Student: The target is L-2-amino-thiazoline-4-carboxylic acid hydrolase from Oscillospiraceae, possibly just one domain: MEPIKPKQYLDDEHVTDFRSATEHRATWMYLLVDEARKRGLDPEFARDAIYRCGCFHRSQKPETDSLKDYCESVFHQIGRKVFEQEVDITEDQATVVFHYCPLVAAWQKQTDDPEYIKLLCDMAMDGDRGMFSDPSLEFHLDQTIAGGCDSCIVRVTPKR

The starting design is an 85-residue minibinder: SKIEEFMSEFMDIMYDLKQAESEEEADEVLEQFEDLMDDMRKEIKKAEKNGDEDYASILKALFLFFAEQFLYYFSISYAKVKINN

Backbone model:
């Protein structure tokens, strides 16, 4: 997998700074998982912690029955620039296409192993699964950049 | 010190973010934070030019901490104004 590069907001110093902060978080995750793996833990040990973090983020937000309002709060304006998102949110569904991922970019500085990057990406998505853990919602990860696609596609739909 | 000044500015920004009652107010706080980022970036470059590596490292660590904290609370503030208003 070739190193990914952002294509938008390249002259925006604030977006660059927020991307750096996001990369820092991804680097911490990588190194902590790597050190645990060296000590005999399966890398996937962290999934429950990441999921619980997402649930904690959800718990800090007000209760709502509105899929649209909640999704707009998660996919806010800063994140839209940092991840180069195309966002379509209605009362009935959110579809978000990510054209860049600072997490993948950071992990590519640590390893050449595309299967491991794919695993790390799926583990990081447990945070999103936690943020969308409300029983009335379904979280869908249709494709990822880490999986070899040109974009990540995330959908949030009502649970029937 | 500059670090104390940056910390004080950050704390004021975070207070204003928690008090925001509209998307427009939250956007104004984002602009305040972007100004702080600019000021810190200038101080980091100055520290690097002067060869003050310890000072530059402290500033960079603080900068990343502020950005991560701001991203988290900005999401919460936007949720509050979207859902409670």
């Amino acid at each position: 997998m070739e190193p990914i590069k952002p294509k938008q907001y390249l002259d925006d110093e604030h977006v660059t700074d927020f991307r750096s902060a996001t990369e820092h978080r991804a680097t911490w995750m990588y190194l902590l998982v790597d050190e645990a793996r060296k000590r005999g833990l399966d890398p996937e040990f962290a999934r429950d912690a990441i999921y619980r973090c997402g649930c904690f983020h959800r718990s800090q937000k007000p209760e709502t029955d509105s899929l649209k309002d909640y999704c707009e709060s998660v996919f806010h304006q800063i994140g839209r620039k940092v991840f180069e998102q195309e966002v379509d949110i209605t009362e009935d569904q959110a579809t978000v296409v990510f054209h860049y991922c600072p997490l993948v970019a950071a992990w590519q500085k640590q390893t050449d192993d595309p299967e491991y990057i794919k695993l790390l990406c799926d583990m990081a998505m447990d945070g999103d699964r936690g943020m969308f853990s409300d029983p009335s919602l379904e979280f869908h990860l249709d494709q990822t950049i880490a999986g070899g696609c040109d974009s990540c596609i995330v959908r949030v739909t009502p649970k029937r | 010190s500059k670090i104390e000044e940056f910390m004080s500015e950050f704390m004021d920004i975070m207070y204003d973010l928690k008090q925001a009652e509209s998307e427009e107010e939250a956007d104004e706080v984002l602009e305040q934070f972007e100004d702080l980022m600019d000021d810190m970036r200038k101080e980091i470059k100055k520290a690097e030019k002067n060869g003050d590596e310890d000072y530059a490292s402290i500033l960079k660590a603080l900068f990343l901490f502020f950005a991560e904290q701001f991203l988290y609370y900005f999401s919460i503030s936007y949720a509050k104004v979207k859902i409670n208003n």

Where do they meet?

Tutor: Binder helices 2 and 3 cover a mostly helical site. There the target offers hydrophobic Phe18 and Ile78, a polar stretch with Glu13, His14 and Asp17, and a loop around Pro62. All structures and outcomes here are computed, not measured. We compare each variant with the reference, the best design so far.

Student: Does Leu30Ile/Phe70Tyr improve predicted binding?

Tutor: No, it declines. On binder helix 2, Leu30 touches target Gln77 and Ile78, but isoleucine reaches only Gln77. On helix 3, Tyr70 keeps phenylalanine's contacts with target Phe18 and Ile78. Lost packing or a hydroxyl in hydrophobic surroundings could be responsible.

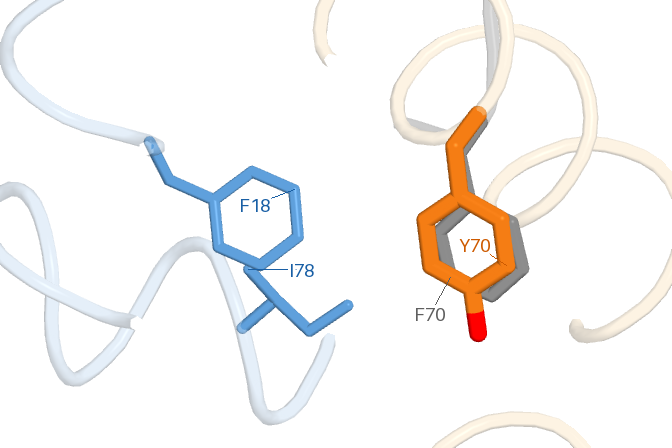
Binder Phe70Tyr beside target Phe18 and Ile78, with the old side chain gray, the new one orange and target residues blue. These views use one predicted model apiece and draw its polar contacts as dashes; the discussion ignores those that don't recur across predictions.

Student: Arg41Lys/Lys45Arg/Lys82Arg/Asn84Gly should bind about as well as the reference. True or false?

Tutor: False; predicted binding is far worse, with no reliable placement. In the reference, binder Arg41 forms salt bridges with target Glu13 and Asp17, Lys45 grazes Glu13, Lys82 pairs with Glu72, and Asn84 rests on Pro62. Preserving the charges evidently isn't enough, though no single edit can be blamed.

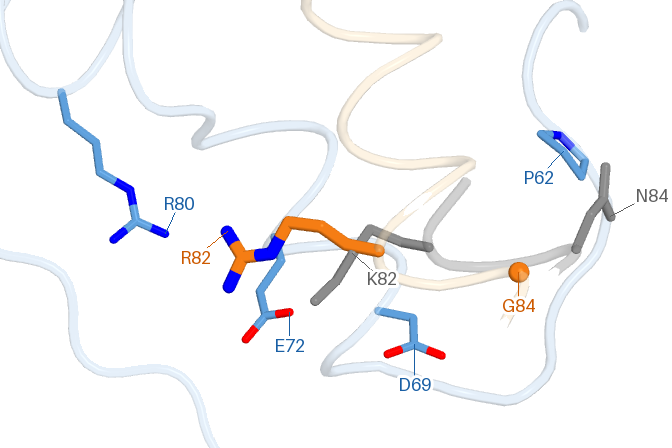
Binder Lys82Arg/Asn84Gly laid onto the earlier pose, near target Pro62, Asp69, Glu72 and Arg80.

Student: With Glu34Arg/Phe63Tyr/Leu71Phe/Lys82Ala, would the modelled binder hold more firmly?

Tutor: No, far less firmly, and its position becomes uncertain. The original residues meet target His14, Asp17, the Phe18–Ile78 patch and Glu72, respectively. A ring at binder position 71 might crowd that patch, but the effects are entangled.

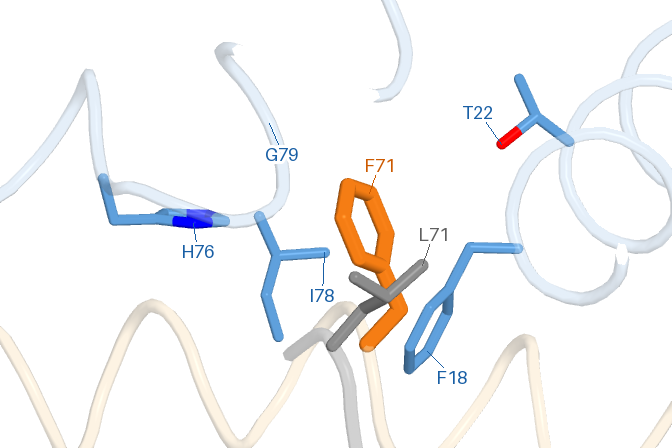
Binder Leu71Phe among target Phe18, Thr22, His76, Ile78 and Gly79.

Student: Does Glu34Arg alone improve predicted binding?

Tutor: No, it is on a par, so the reference stays. This helix 2 residue keeps its packing and backbone hydrogen bond with target His14, though it now puts a positive charge near target Lys81. A backbone bond needs no particular side chain, which may explain the tolerance.

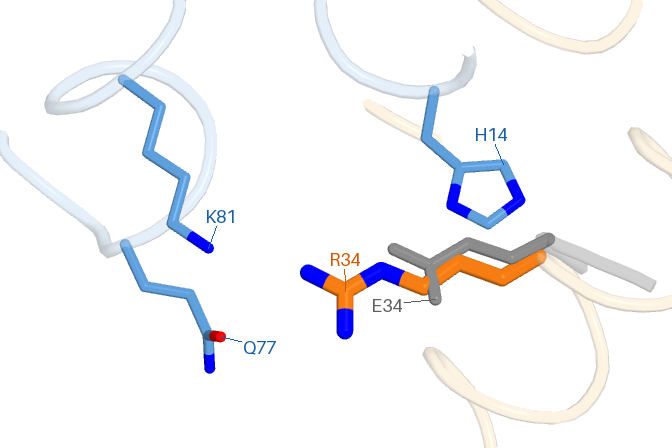
Binder Glu34Arg near target His14, Gln77 and Lys81.

Student: Lys80Arg/Lys82Val should leave binding about equal. True or false?

Tutor: False; it is predicted to bind better and becomes the reference. Near the end of binder helix 3, Arg80 only brushes target Pro62, and Val82 gives up the salt bridge to target Glu72. However, binder Tyr78 and Ile83 gain packing on target Ser73. Perhaps the helix end settles better, through either edit or both.

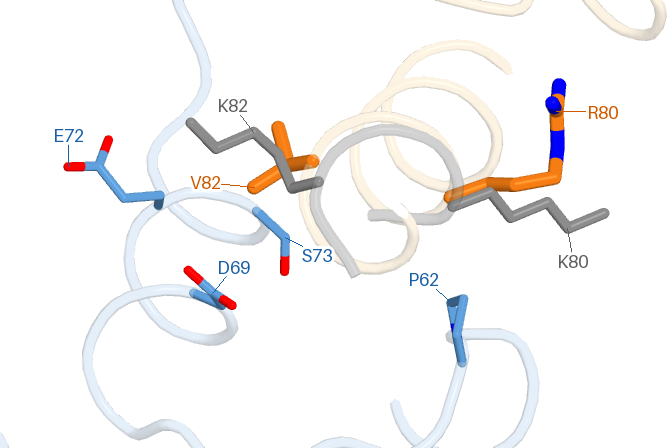
Binder Lys80Arg/Lys82Val near target Pro62, Asp69, Glu72 and Ser73.

Student: Would Asp38Arg/Ala67Tyr give a firmer predicted hold?

Tutor: No, a weaker one. Binder Tyr67 reaches further than alanine, hydrogen bonding to target His14 and Asp17 and packing on Phe18. But Arg38 loses aspartate's hydrogen bond to His14, and binder Leu30, Glu34 and Met37 also lose contacts. The bulkier pair may push helix 2 away.

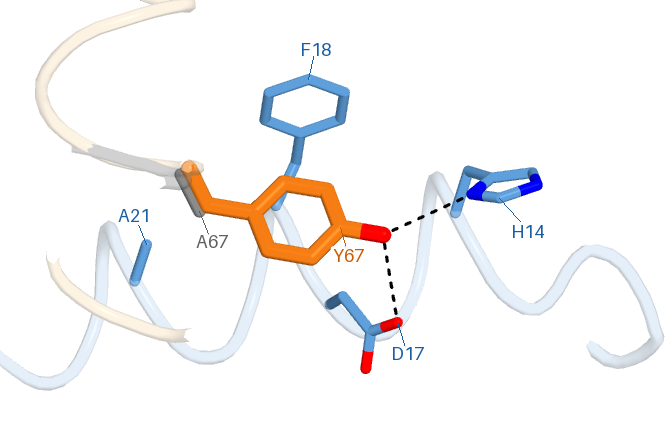
Binder Ala67Tyr beside target His14, Asp17, Phe18 and Ala21.

Student: Is predicted binding improved by Arg41Tyr/Ile83Trp?

Tutor: No, it falls sharply, and no dependable complex emerges. Tyrosine cannot replace binder Arg41's salt bridges to target Glu13 and Asp17. Tryptophan may also be too large where binder Ile83 nestles among target Pro62, Thr64, Asp69 and Ser73.

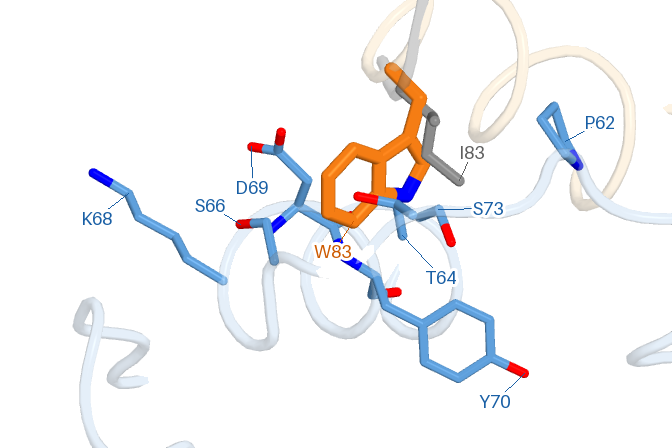
Binder Ile83Trp laid onto the earlier pose, among target Pro62, Thr64, Ser66, Lys68, Asp69, Tyr70 and Ser73.

Student: Ala79Gly should bind about like the reference. True or false?

Tutor: False; the prediction is far worse, without a trustworthy arrangement. Binder Ala79 packs against target Lys61. Glycine removes that methyl group and favors helices less, so both the contact and the end of helix 3 may suffer.

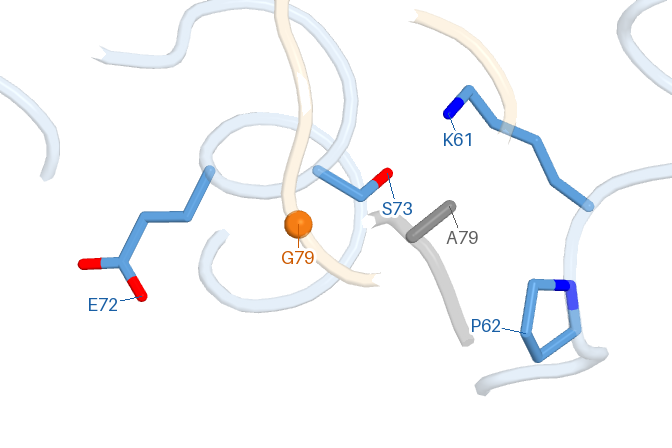
Binder Ala79Gly near target Lys61, Pro62, Glu72 and Ser73.

Student: Would Glu68Gln tighten the modelled grip?

Tutor: No, it holds about as before and isn't kept. On binder helix 3, Glu68 skims target Ala21, His24 and Arg25, while glutamine packs on Ala21. The negative charge seems to contribute little here.

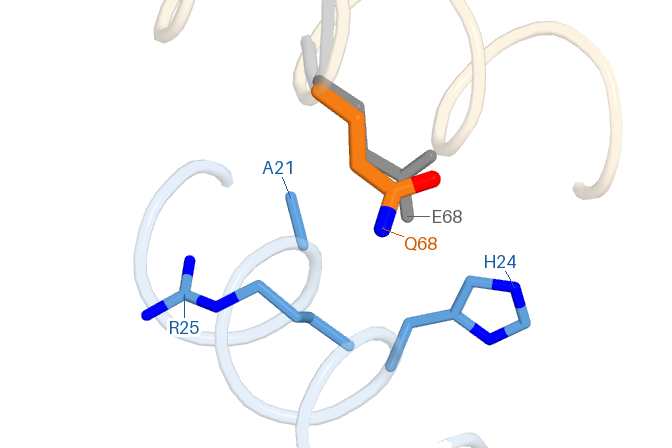
Binder Glu68Gln beside target Ala21, His24 and Arg25.

Student: Does Asp38Gly/Arg80Lys improve predicted binding?

Tutor: No, it drops steeply, leaving the docking uncertain. Binder position 80, beside target Pro62, merely returns to its starting lysine. I suspect Gly38 more, since it removes the side chain bonded to target His14 and could loosen helix 2, but it isn't tested alone.

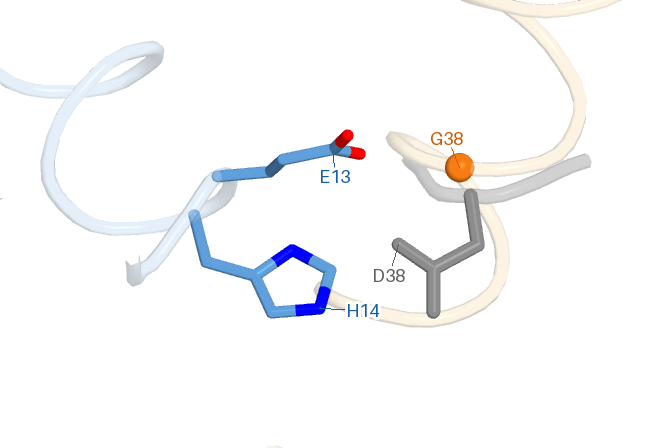
Binder Asp38Gly near target Glu13 and His14.

Student: Glu34Lys/Met37Gln should bind about equally well. True or false?

Tutor: False; predicted binding improves, making this the reference. Binder Lys34 retains the contacts with target His14, despite nearby target Lys81. Gln37 keeps methionine's contacts with His14 and Asp17 but loses Phe18, and binder Arg41 loses a hydrogen bond to Glu13's backbone. An amide may suit these polar neighbors, though the contacts don't explain the gain.

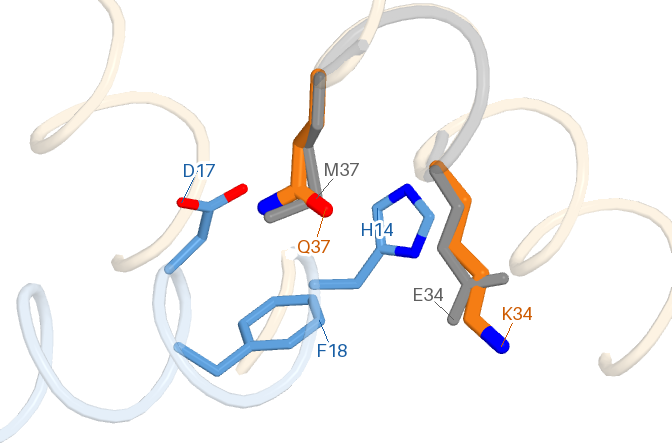
Binder Glu34Lys/Met37Gln beside target His14, Asp17 and Phe18.

Student: With Tyr72Leu/Ser75Tyr, would the predicted hold be firmer?

Tutor: No, much weaker, with no convincing placement. On binder helix 3, Tyr72 lies against target His57, and Ser75 hydrogen bonds to target Lys61. Losing the ring at one position or adding bulk at the other could spoil the fit.

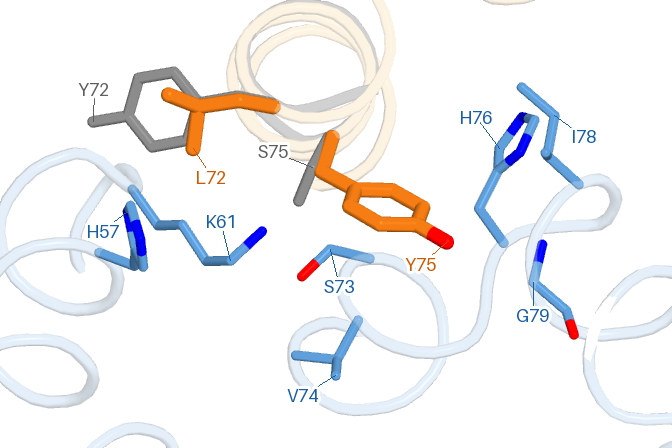
Binder Tyr72Leu/Ser75Tyr among target His57, Lys61, Ser73, Val74, His76, Ile78 and Gly79.

Student: Does Phe63Lys improve predicted binding?

Tutor: Yes, and it becomes the reference. On binder helix 3, Phe63 sets a hydrophobic ring against target Asp17, whereas lysine forms a salt bridge with it. As this is the only edit, matching that charge is the likely benefit.

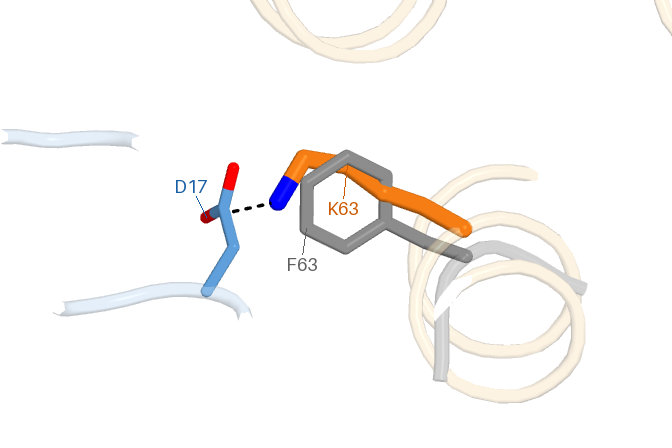
Binder Phe63Lys beside target Asp17.

Student: Lys34Ser/Ser75Leu/Tyr78Leu/Arg80Gln should match the reference. True or false?

Tutor: False; it is predicted to bind far worse, and where it sits is unclear. The replaced binder residues meet target His14, Lys61, His76 and, lightly, Pro62, respectively. Enlarging Ser75 again accompanies a large loss, which suggests limited room without establishing it.

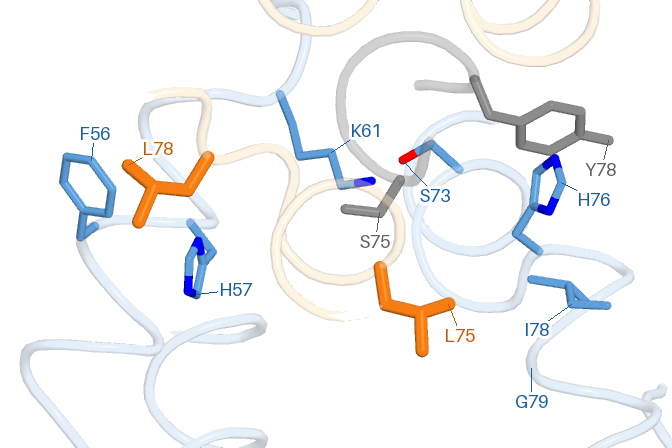
Binder Ser75Leu/Tyr78Leu among target Phe56, His57, Lys61, Ser73, His76, Ile78 and Gly79.

Student: Would Glu9Arg/Asp27Asn/Val29Ile/Tyr78His hold more firmly in the model?

Tutor: Yes, more firmly, so all these edits carry forward. Binder positions 9 and 29, on helices 1 and 2, make no lasting target contact, and Asn27 preserves the hydrogen bond to target Gln77. His78 keeps tyrosine's packing on target His76, adding Ser73 and a hydrogen bond to Glu72's backbone. Binder Lys63 and Val82 gain packing, while Ser75 and Ile83 give up some contact. His78 is a plausible contributor, but isn't isolated.

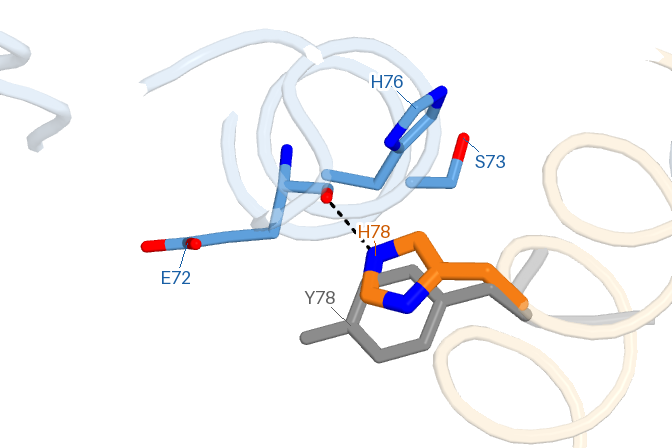
Binder Tyr78His beside target Glu72, Ser73 and His76.

Student: Is predicted binding better with Phe33Leu/Asn84Leu?

Tutor: No, it is far worse. Binder Leu33 still touches target Phe18, but Leu84 loses asparagine's contact with target Pro62. Binder Ser75 and Ile76 gain contacts, while Arg41 and His78 lose hydrogen bonds to the target backbone, suggesting a disturbance across the interface.

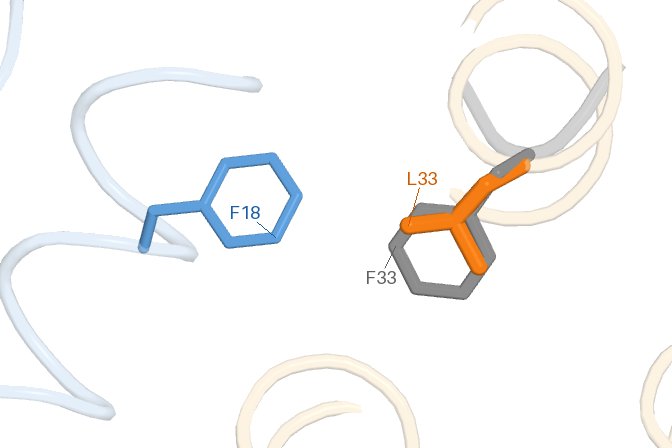
Binder Phe33Leu beside target Phe18.

Student: Asn84Leu alone should bind about like the reference. True or false?

Tutor: False; predicted binding is again far worse. The binder shifts, and Leu84 leaves target Pro62, only grazing target Phe83. Binder Gln37 loses target Asp17, and His78 loses Glu72 and His76. This edit suffices for a large loss, so Phe33Leu's own effect remains unknown. Asparagine may help finish the helix and position it against the loop.

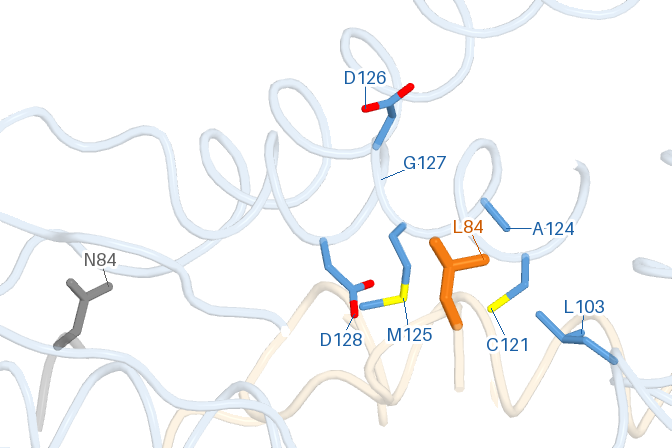
Binder Asn84Leu, with the old binder laid onto the new pose, near target Leu103, Cys121, Ala124, Met125, Asp126, Gly127 and Asp128.

Student: Which design is best overall?

Tutor: The one combining Lys80Arg/Lys82Val, Glu34Lys/Met37Gln, Phe63Lys and Glu9Arg/Asp27Asn/Val29Ile/Tyr78His. It is predicted to bind far better than the start, with a confidently modelled interface: SKIEEFMSRFMDIMYDLKQAESEEEANEILEQFKDLQDDMRKEIKKAEKNGDEDYASILKALKLFFAEQFLYYFSISHARVVINN

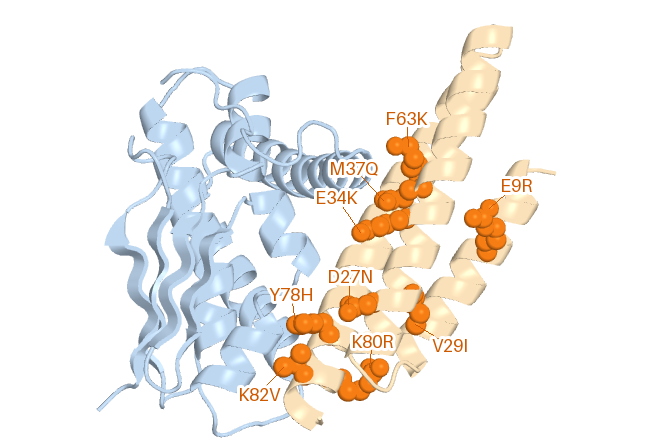
The final complex, with the target pale blue, the binder pale orange and side chains that differ from the start as orange spheres.

Student: So what does this target want from a binder?

Tutor: The predictions favor a hydrophobic center with polar partners around it. Binder Leu30, Phe33, Phe70, Leu71 and Phe74 cover the target's Phe18–Ile78 patch. Positive Lys63 and Arg41 meet target Asp17, with Arg41 also reaching Glu13. Binder Asp38 hydrogen bonds to target His14, and Asn27 to Gln77, while position 34 tolerates a charge reversal and 68 a neutral amide.

At the end of helix 3, they favor compact residues, with binder His78, Ala79, Val82 and Ile83 around target Ser73, and Asn84 against target Pro62. The salt bridge to target Glu72 appears dispensable.

The clearest things to avoid are glycine at binder position 79 and leucine at 84. Replacing Asp38 or Arg41, or adding bulk at 67, 71, 75 or 83, also looks unfavorable, though those edits appear only in combinations.